Target, a MaoC-like domain-containing protein from Planococcaceae: MIELPTIIKNPIAPIDLVKYSGASGDFNEIHTVPAVAQSQGLSGIIVHGMFVMGWAAAAIEEWFPNQQLKSLSVRFQAVTHTETVLKITGTMLTENEGEVWIEDNQGNSKLKGAFVLKDSQK

Starting binder, a 92-residue minibinder: DDDETVTISADDNPRRRFLAPAEINEALNFPGTTFRLESDGEDDLVQELINLLKLMPEYAQSDSAEDFIRLIRIREEISRVFRELFREADRQ

Predicted complex (target, then binder):
């Protein structure tokens, strides 16, 4: 197993989620309206799952900038609230297969994933 | 046994795999489901989706007007890709 470099992401601000809703087309108010999120039992607004999955994909590209993903499989472990600092780590199991996970500063898992890279074309 | 996996692939075989974009977004927001993106060819729709997903957080967090314009343009592309991958429920 080969450990991949740790990537630390800037905390996500509420305005980032407003912009992300516009770009993704996910206008669920749990992302942008605290009263609505609280009415559904959340302590506050939460980050889009696609946002966090996109960070997993971006980390893999940062680790392997000349390769494309063949597959990315993710399992969400917990919601992510705004202003959370996230850390992305990973390992390679084989030449093309690896694992990725995203945790907060307290070690709470947000996402676990597995990925396969396409063969390099050189 | 208690793992549920939703697979999104360029292979358009299963007729019952149609999900509206809102259903996909909601499933992605909560624990309990494994989502798998599988790309079989260069430049297929799943690869396009992966490329858009990895850029959106960076542009959403940027303060630059140029990156905001790029994010607006992504809206058009993500809408097209979702349309083609997930077929709208009320298409005629």
């Amino acid at each position: 197993m080969i450990e991949l470099p740790t990537i630390i992401k800037n905390p996500i601000a509420p305005i980032d989620l407003v912009k992300y809703s516009g770009a993704s087309g996910d206008f669920n108010e749990i992302h942008t309206v605290p009263a609505v999120a609280q009415s559904q039992g959340l302590s506050g607004i939460i980050v889009h799952g696609m946002f966090v999955m996109g960070w997993a994909a971006a980390a893999i590209e940062e680790w392997f900038p000349n390769q494309q993903l063949k597959s990315l499989s993710v399992r969400f472990q917990a919601v992510t609230h705004t202003e959370t600092v996230l850390k992305i780590t990973g390992t390679m199991l084989t030449e093309n297969e690896g694992e990725v996970w995203i945790e907060d500063n307290q070690g709470n898992s947000k996402l676990k994933g597995a990925f396969v890279l396409k063969d390099s074309q050189k | 046994d208690d793992d549920e996996t939703v697979t999104i692939s360029a292979d358009d075989n299963p007729r019952r795999r149609f999900l509206a974009p809102a259903e996909i977004n909601e499933a992605l927001n909560f624990p309990g489901t494994t989502f798998r993106l599988e790309s079989d060819g260069e430049d297929d729709l799943v690869q396009e989706l992966i490329n858009l997903l990895k850029l959106m957080p960076e542009y959403a967090q940027s303060d630059s007007a140029e990156d905001f314009i790029r994010l607006i343009r992504i809206r058009e592309e993500i809408s097209r890709v979702f349309r083609e991958l997930f077929r709208e429920a009320d298409r005629q």

The site combines an exposed strand edge (target Lys70 to Phe76) with a largely nonpolar helical surface that includes target Tyr20, Ala23, Met50, Phe51 and Trp55. Target Lys19, Asp26, Glu61 and Lys118 add charges. The binder pairs its second strand with the edge and sets three helices against the rest. All structures and binding effects here are computational predictions, with no experimental measurements behind them. Substituted residues always belong to the binder.

## Round 1

Asn25, which rests against target Asp26, goes to Ile, and Ile78, which grazes target Ala23 and Ser24, goes to Lys. Predicted binding is essentially unchanged, and neither is kept. Ile25 also reaches target Met50, and Lys78 hydrogen-bonds to the target Ser24 backbone, but these additions bring no net benefit.

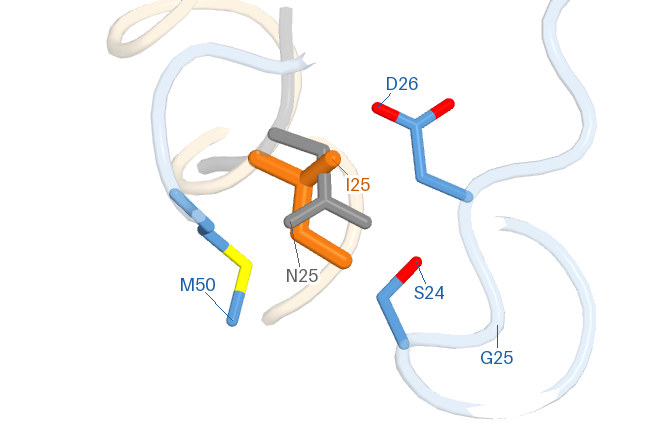
Asn25 to Ile near target Asp26 and Met50, with the old side chain gray, the new one orange and target residues blue. Each close-up shows one of several predicted models, with close polar atoms joined by dashes; a bond that most other predictions lack is treated as absent in the text.

## Round 2

The substitutions are Leu37 to Gln, Leu53 to Lys, Lys54 to Glu and Leu71 to Tyr. Originally, Leu37 pairs with the target Leu72 backbone, Leu53 touches target Met50, Lys54 forms a salt bridge with target Glu61, and Leu71 meets target Lys19 and Ala23.

The variant is a far poorer predicted binder and is dropped. It cannot be placed reliably on the target. Making two leucines polar and reversing a paired charge are plausible causes.

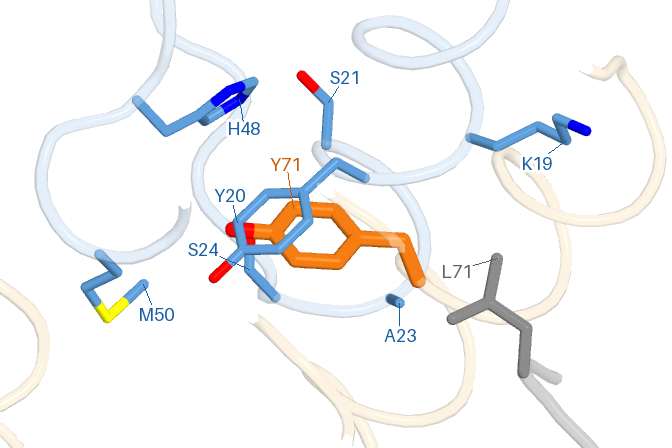
Leu71 to Tyr, overlaid on the earlier pose, near target Lys19 and Ala23.

## Round 3

This round changes Asn29 to Ala, Phe30 to Arg, Gly32 to Ala and Phe68 to Tyr. Asn29 hydrogen-bonds to target His31 and the Gly49 backbone, while Phe30 lies against target Ile30, Ile46 and Val79. Gly32 skims target Arg75 and Phe76, and Phe68 covers target Lys19.

The modelled interaction gets weaker, so the starting design stays. Positions 29, 30 and 68 all lose steady contact. Alanine cannot make the side-chain hydrogen bonds, and arginine probably suits the nonpolar patch poorly.

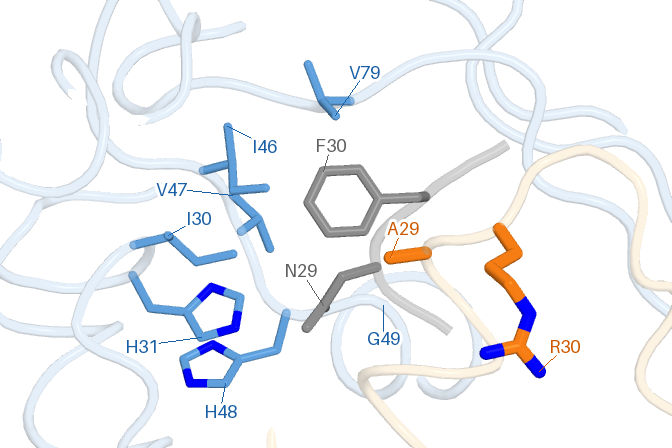
Asn29 to Ala and Phe30 to Arg near target Ile30, His31, Gly49 and Val79.

## Round 4

Lys54, lying across target Ala57 and Ala58 and paired with Glu61, becomes Met. Met56, against target Tyr20, Ala23 and Ser24, becomes Trp. The pair is expected to hurt badly and is discarded. Both keep their neighbors, but the salt bridge disappears, and binder Pro57 and Ala60 leave target Tyr20. The bulky tryptophan may push the helix away.

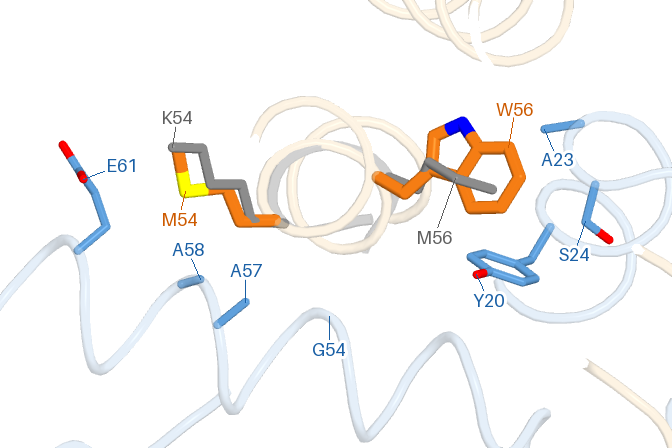
Lys54 to Met and Met56 to Trp near target Tyr20, Ala23, Ala57 and Glu61.

## Round 5

Gln47, beside target Gln68, changes to Glu, and Ile50, against target Leu69, changes to Lys. The result is a poorer predicted binder and is not kept. Lys50 forms a salt bridge with target Glu61, but Glu47 brings a like charge near that same residue, and binder Ser39 and Gly41 lose their hydrogen bonds to target Lys118. These costs may outweigh the new pairing.

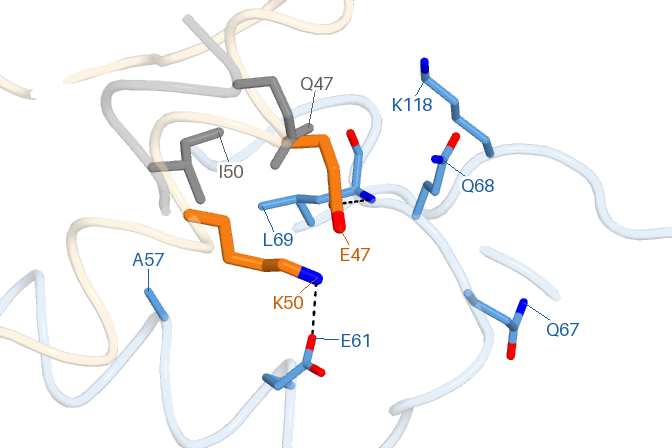
Gln47 to Glu and Ile50 to Lys near target Glu61, Gln68 and Leu69.

## Round 6

Two strand residues change: Phe35 to Ile and Glu38 to Arg. Phe35 pairs with the target Val74 backbone, and Glu38 only brushes target Lys70 and Ser71. The modelled interaction gets stronger, making this the best design so far. The contacts stay the same and do not explain the gain, although isoleucine's branched side chain generally favors a strand.

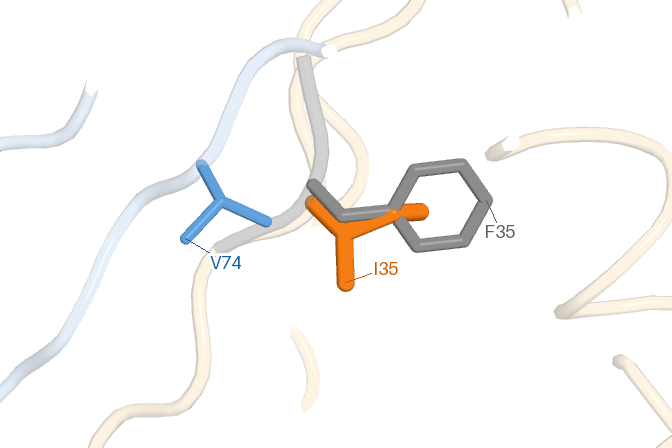
Phe35 to Ile beside target Val74.

## Round 7

Here the substitutions are Gln47 to Tyr, Met56 to Asp and Phe68 to Ile. Gln47 touches target Gln68 and bonds to the Leu69 backbone, Met56 lies against target Tyr20, Ala23 and Ser24, and Phe68 covers target Lys19.

Predicted binding is much weaker, and the set is dropped. Tyr47 now hydrogen-bonds to target Gln68, and Ile68 keeps its contact. Asp56 bonds to target Tyr20 but leaves the other two neighbors, suggesting that a short, charged side chain covers this patch poorly.

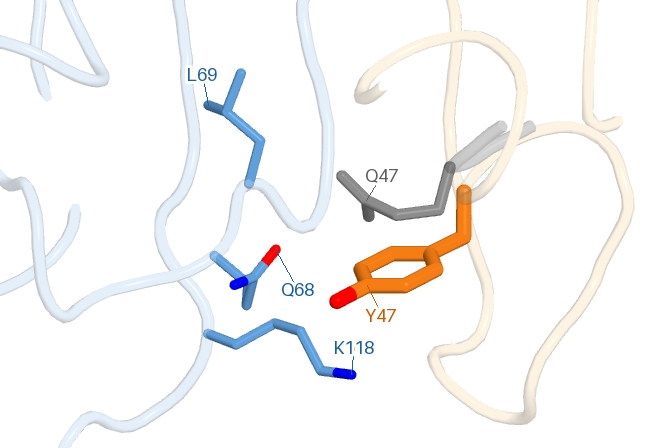
Gln47 to Tyr near target Gln68, Leu69 and Lys118.

## Round 8

Glu26, with no steady target contact, becomes Arg. Binder Arg75, against target Ala23 and Gly25, becomes Gly. The modelled interaction holds about level, and the round 6 design stays. Arg26 finds no partner and Gly75 hardly reaches the target, but binder Ile72 now meets target Ala23, perhaps compensating.

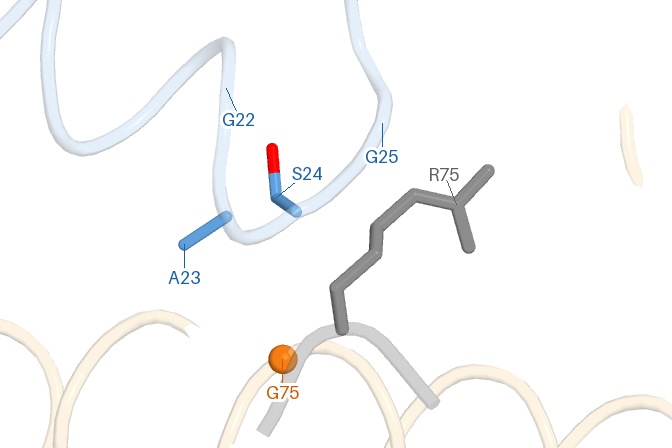
Binder Arg75 to Gly near target Ala23 and Gly25.

## Round 9

Pro31, in slight contact with target Phe76, goes to Val. Ser39, which pairs with the target Lys70 backbone and hydrogen-bonds to Lys118, goes to Trp. This is expected to hurt greatly, and neither is retained. Val31 gains target Gln77 and Ala78, but Trp39 loses both of serine's links. A large ring probably fits poorly where the strand pairing ends.

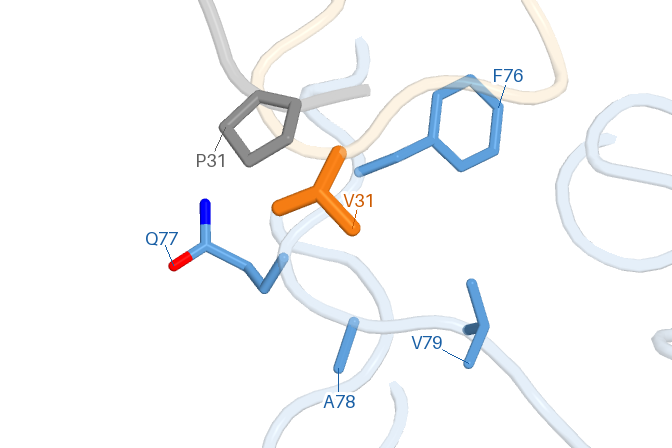
Pro31 to Val near target Phe76, Gln77 and Ala78.

## Round 10

Thr34, lightly touching target Ser73, Val74 and Arg75, becomes Pro. Ala60, which sits against target Tyr20 and bonds through its backbone to Lys19, becomes Leu. The variant is a much poorer predicted binder and is set aside. No dependable placement emerges. Proline lacks a backbone NH and may distort the strand, while leucine may crowd the helical surface.

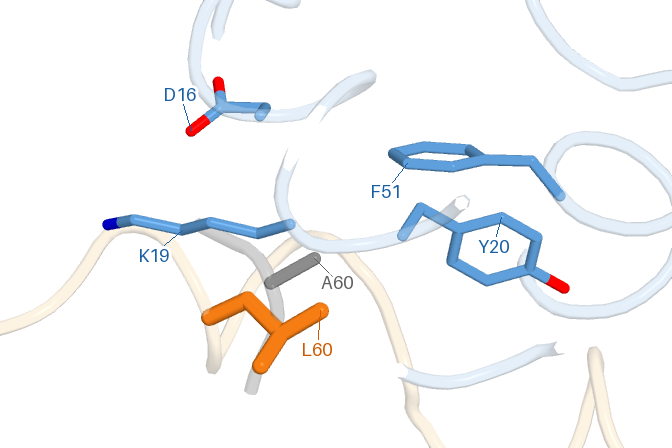
Ala60 to Leu near target Asp16, Lys19, Tyr20 and Phe51.

## Round 11

The substitutions are Leu37 to Glu and Ile74 to Met. Leu37 now touches target Met53 as well as pairing with Leu72, and Ile74 grazes target Ala23. The modelled interaction gets far weaker, and both are discarded. The binder shifts and Glu37 loses steady contact, while Met74 remains marginal. A charge in this nonpolar position is the likelier cause.

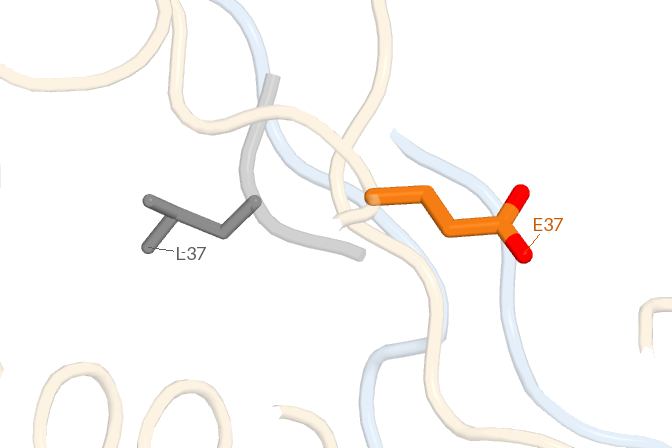
Leu37 to Glu, with the old binder overlaid on the new pose and no target residue close enough to draw.

## Round 12

Leu28, against target Gly49, Met50, Met53 and Phe76, changes to Ala. Binder Arg75, against target Ala23 and Gly25, again changes to Gly. The pair is expected to help and joins the best design so far.

Ala28 keeps all those neighbors except Met53, and Gly75 again makes little contact. Binder Ile35 reaches target Phe76, and binder Glu26 bonds to target Asn28. The smaller residue at 28 may let the binder settle closer. Round 8 hints that Gly75 contributes little, though it had a different companion there.

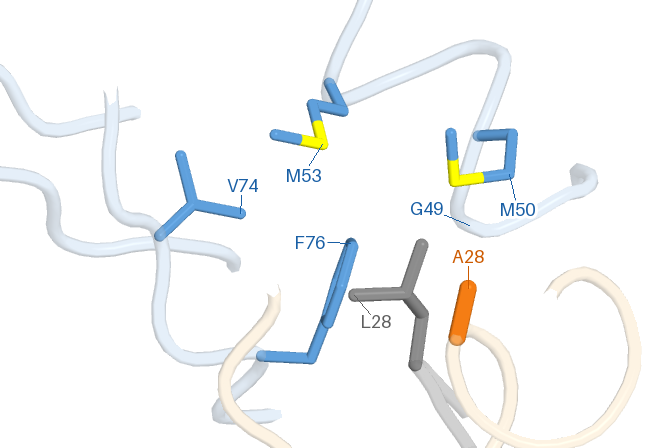
Leu28 to Ala among target Gly49, Met50, Met53 and Phe76.

## Round 13

This round makes Asn25 to Asp, Gly32 to Ala, Leu37 to Ile and Ala60 to Val. Asn25 adjoins target Asp26, and Gly32 now pairs with the target Phe76 backbone. Leu37 meets target Met53 and Leu72, and Ala60 meets target Lys19 and Tyr20.

Predicted binding falls sharply, and nothing is kept. Ile37 preserves its contacts, but Asp25 faces a like charge and Ala32 loses the backbone pairing. Val60 adds target Asp16 and Phe51, which may reflect crowding.

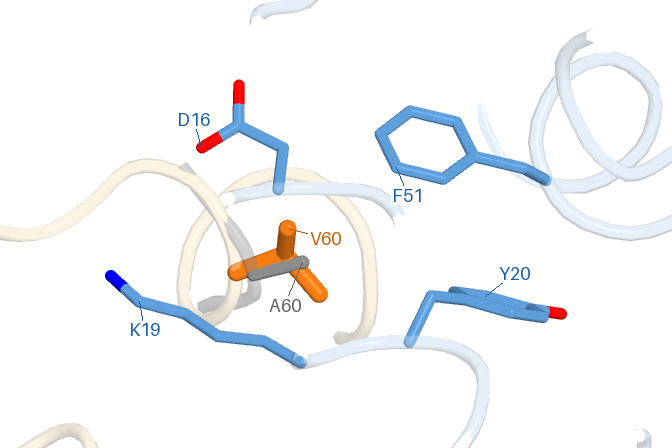
Ala60 to Val near target Asp16, Lys19, Tyr20 and Phe51.

## Round 14

Glu26, bonded to target Asn28 and close to Asp26, becomes Leu. Pro57, against target Phe51, Gly54 and Trp55, becomes His. The result is a far poorer predicted binder and is dropped. Leu26 gives up the hydrogen bond, and His57 loses target Gly54. Proline's compact ring probably fits this aromatic hollow better than a larger, polar one.

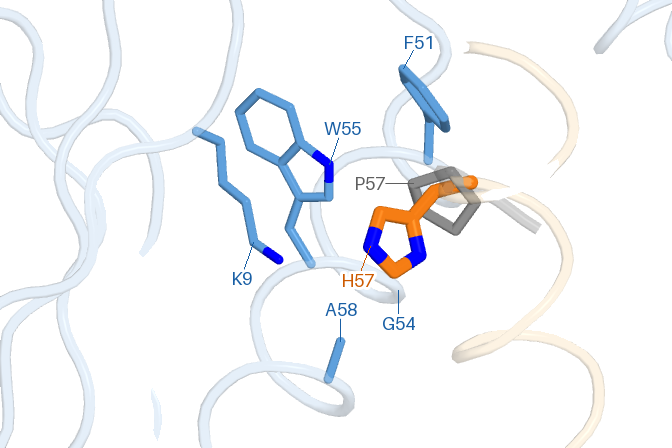
Pro57 to His near target Phe51, Gly54 and Trp55.

## Round 15

The substitutions are Pro21 to Phe, Asn25 to Ser, Gln47 to Asp and Phe82 to Leu. Pro21 and Phe82 have no steady target contact, Asn25 touches target Asp26, and Gln47 touches target Gln68 and bonds to Lys118.

The modelled interaction gets stronger, and all four are carried forward. Phe21 reaches target Ser24 and Met50, Ser25 hydrogen-bonds to target Asp26, and Asp47 forms a salt bridge with target Lys118. Leu82 stays off the interface. Binder Ala22 also gains a backbone bond to target Ser24. Any of these new contacts could contribute.

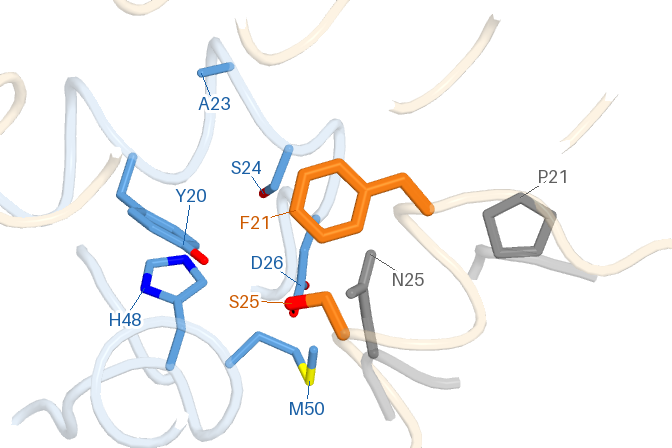
Pro21 to Phe and Asn25 to Ser near target Ser24, Asp26 and Met50.

## Round 16

Asn29, bonded to target Asp26, His31 and the Gly49 backbone, goes to Asp. Gly41, whose backbone bonds to target Lys118, goes to Ser, and Ile72, against target Ala23, goes to Leu. Predicted binding barely moves, and the round 15 design stays. Most contacts persist, which may explain the tie, although Asp29 trades its bond to target Asp26 for a like-charge approach.

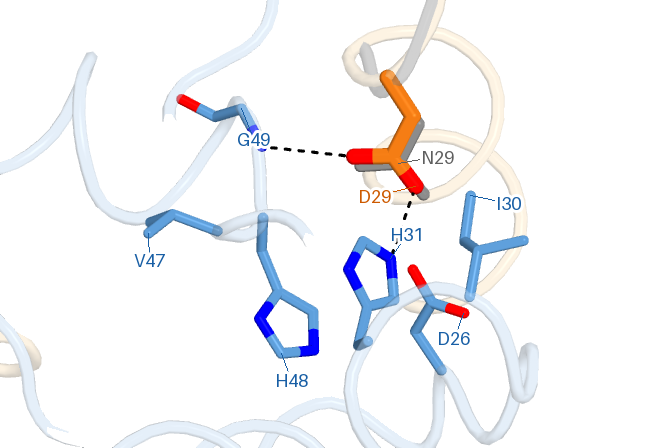
Asn29 to Asp near target Asp26, His31 and Gly49.

## Round 17

Thr33 changes to Gln, Ile35 to Leu, Ile50 to Leu and Pro57 to Gln. Thr33 and Ile35 pair with the target strand and touch its Phe76, with Ile35 also meeting target Met53. Ile50 touches target Leu69, and Pro57 sits against target Phe51, Gly54 and Trp55.

The set is expected to hurt severely and is discarded. Backbone pairing survives, but both strand side chains leave target Phe76. Leu35 and Leu50 gain other neighbors, and Gln57 bonds to the target Trp55 backbone. Losing the branched strand residues or the proline may matter more than these gains.

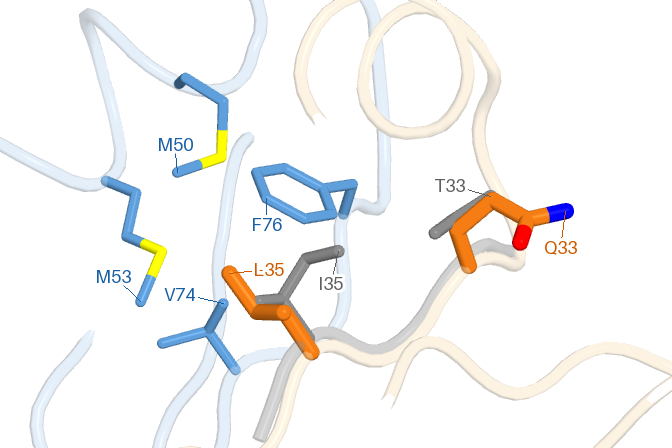
Thr33 to Gln and Ile35 to Leu near target Met50, Met53, Val74 and Phe76.

## Round 18

Asn29, still bonded to target Asp26, His31 and Gly49, again becomes Asp. Arg36, against target Ser73, becomes Glu, and Phe86, away from the target, becomes Arg. The variant is a better predicted binder, and all three are kept.

Asp29 behaves as in round 16, Glu36 stays against target Ser73, and Arg86 finds no partner. Binder Ile35 gains target Met50, but the contacts give no clear explanation. The earlier tie tentatively points toward Glu36 or Arg86.

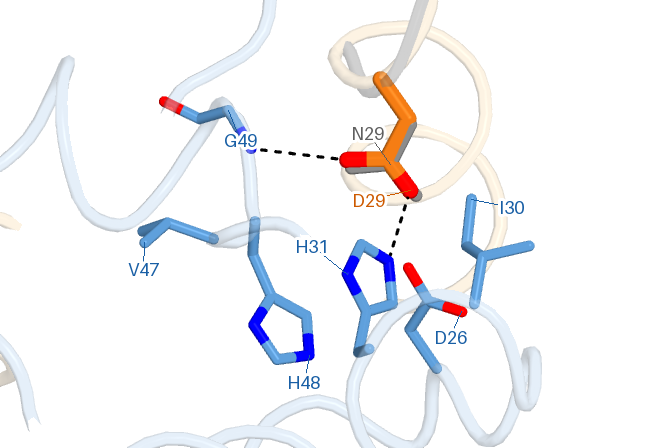
Asn29 to Asp near target Asp26, His31 and Gly49.

## The resulting design

The best design overall combines rounds 6, 12, 15 and 18: DDDETVTISADDNPRRRFLAFAEISEAADFPGTTIELRSDGEDDLVDELINLLKLMPEYAQSDSAEDFIRLIRIGEEISRVLRELRREADRQ

It is a far better predicted binder than the starting design, and its interface is modelled with confidence.

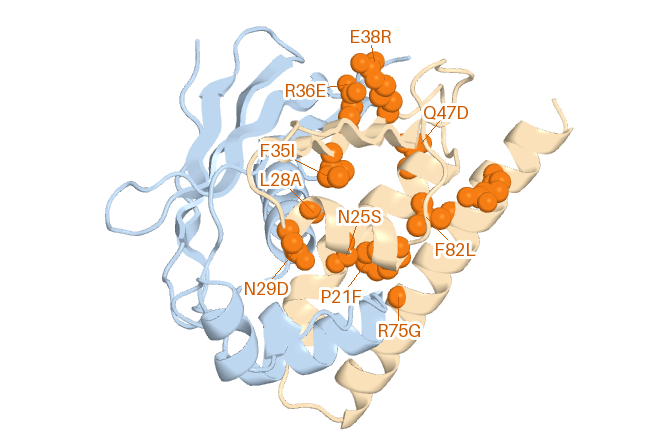
The final complex, with the target pale blue, the binder pale orange and side chains that differ from the start as orange spheres.

## What the target wants

Because substitutions came in groups, single-position preferences are inferences. The predictions favor an intact strand along target Lys70 to Phe76, with binder Gly32 and Ser39 at its ends and nonpolar Ile35 and Leu37 facing target Met53. Proline within the strand, polar residues at 37 and bulk at 39 all appear in much poorer predicted binders.

On the helical surface, they favor small binder residues at 28, 57 and 60 (Ala, Pro and Ala), with larger nonpolar ones around them: Phe21 and Leu53 at target Met50, Met56 at target Tyr20, and Phe68 and Leu71 at target Lys19.

At the rim, they favor matched polar partners: binder Lys54 with target Glu61, Asp47 with target Lys118, Ser25 with target Asp26, and Asn or Asp at 29 with target His31. Like charges call for caution, although Asp29 is tolerated. The main things to avoid are enlarging residues 57 or 60, removing the charge pairing at 54, and giving up backbone hydrogen bonds for extra side-chain contact.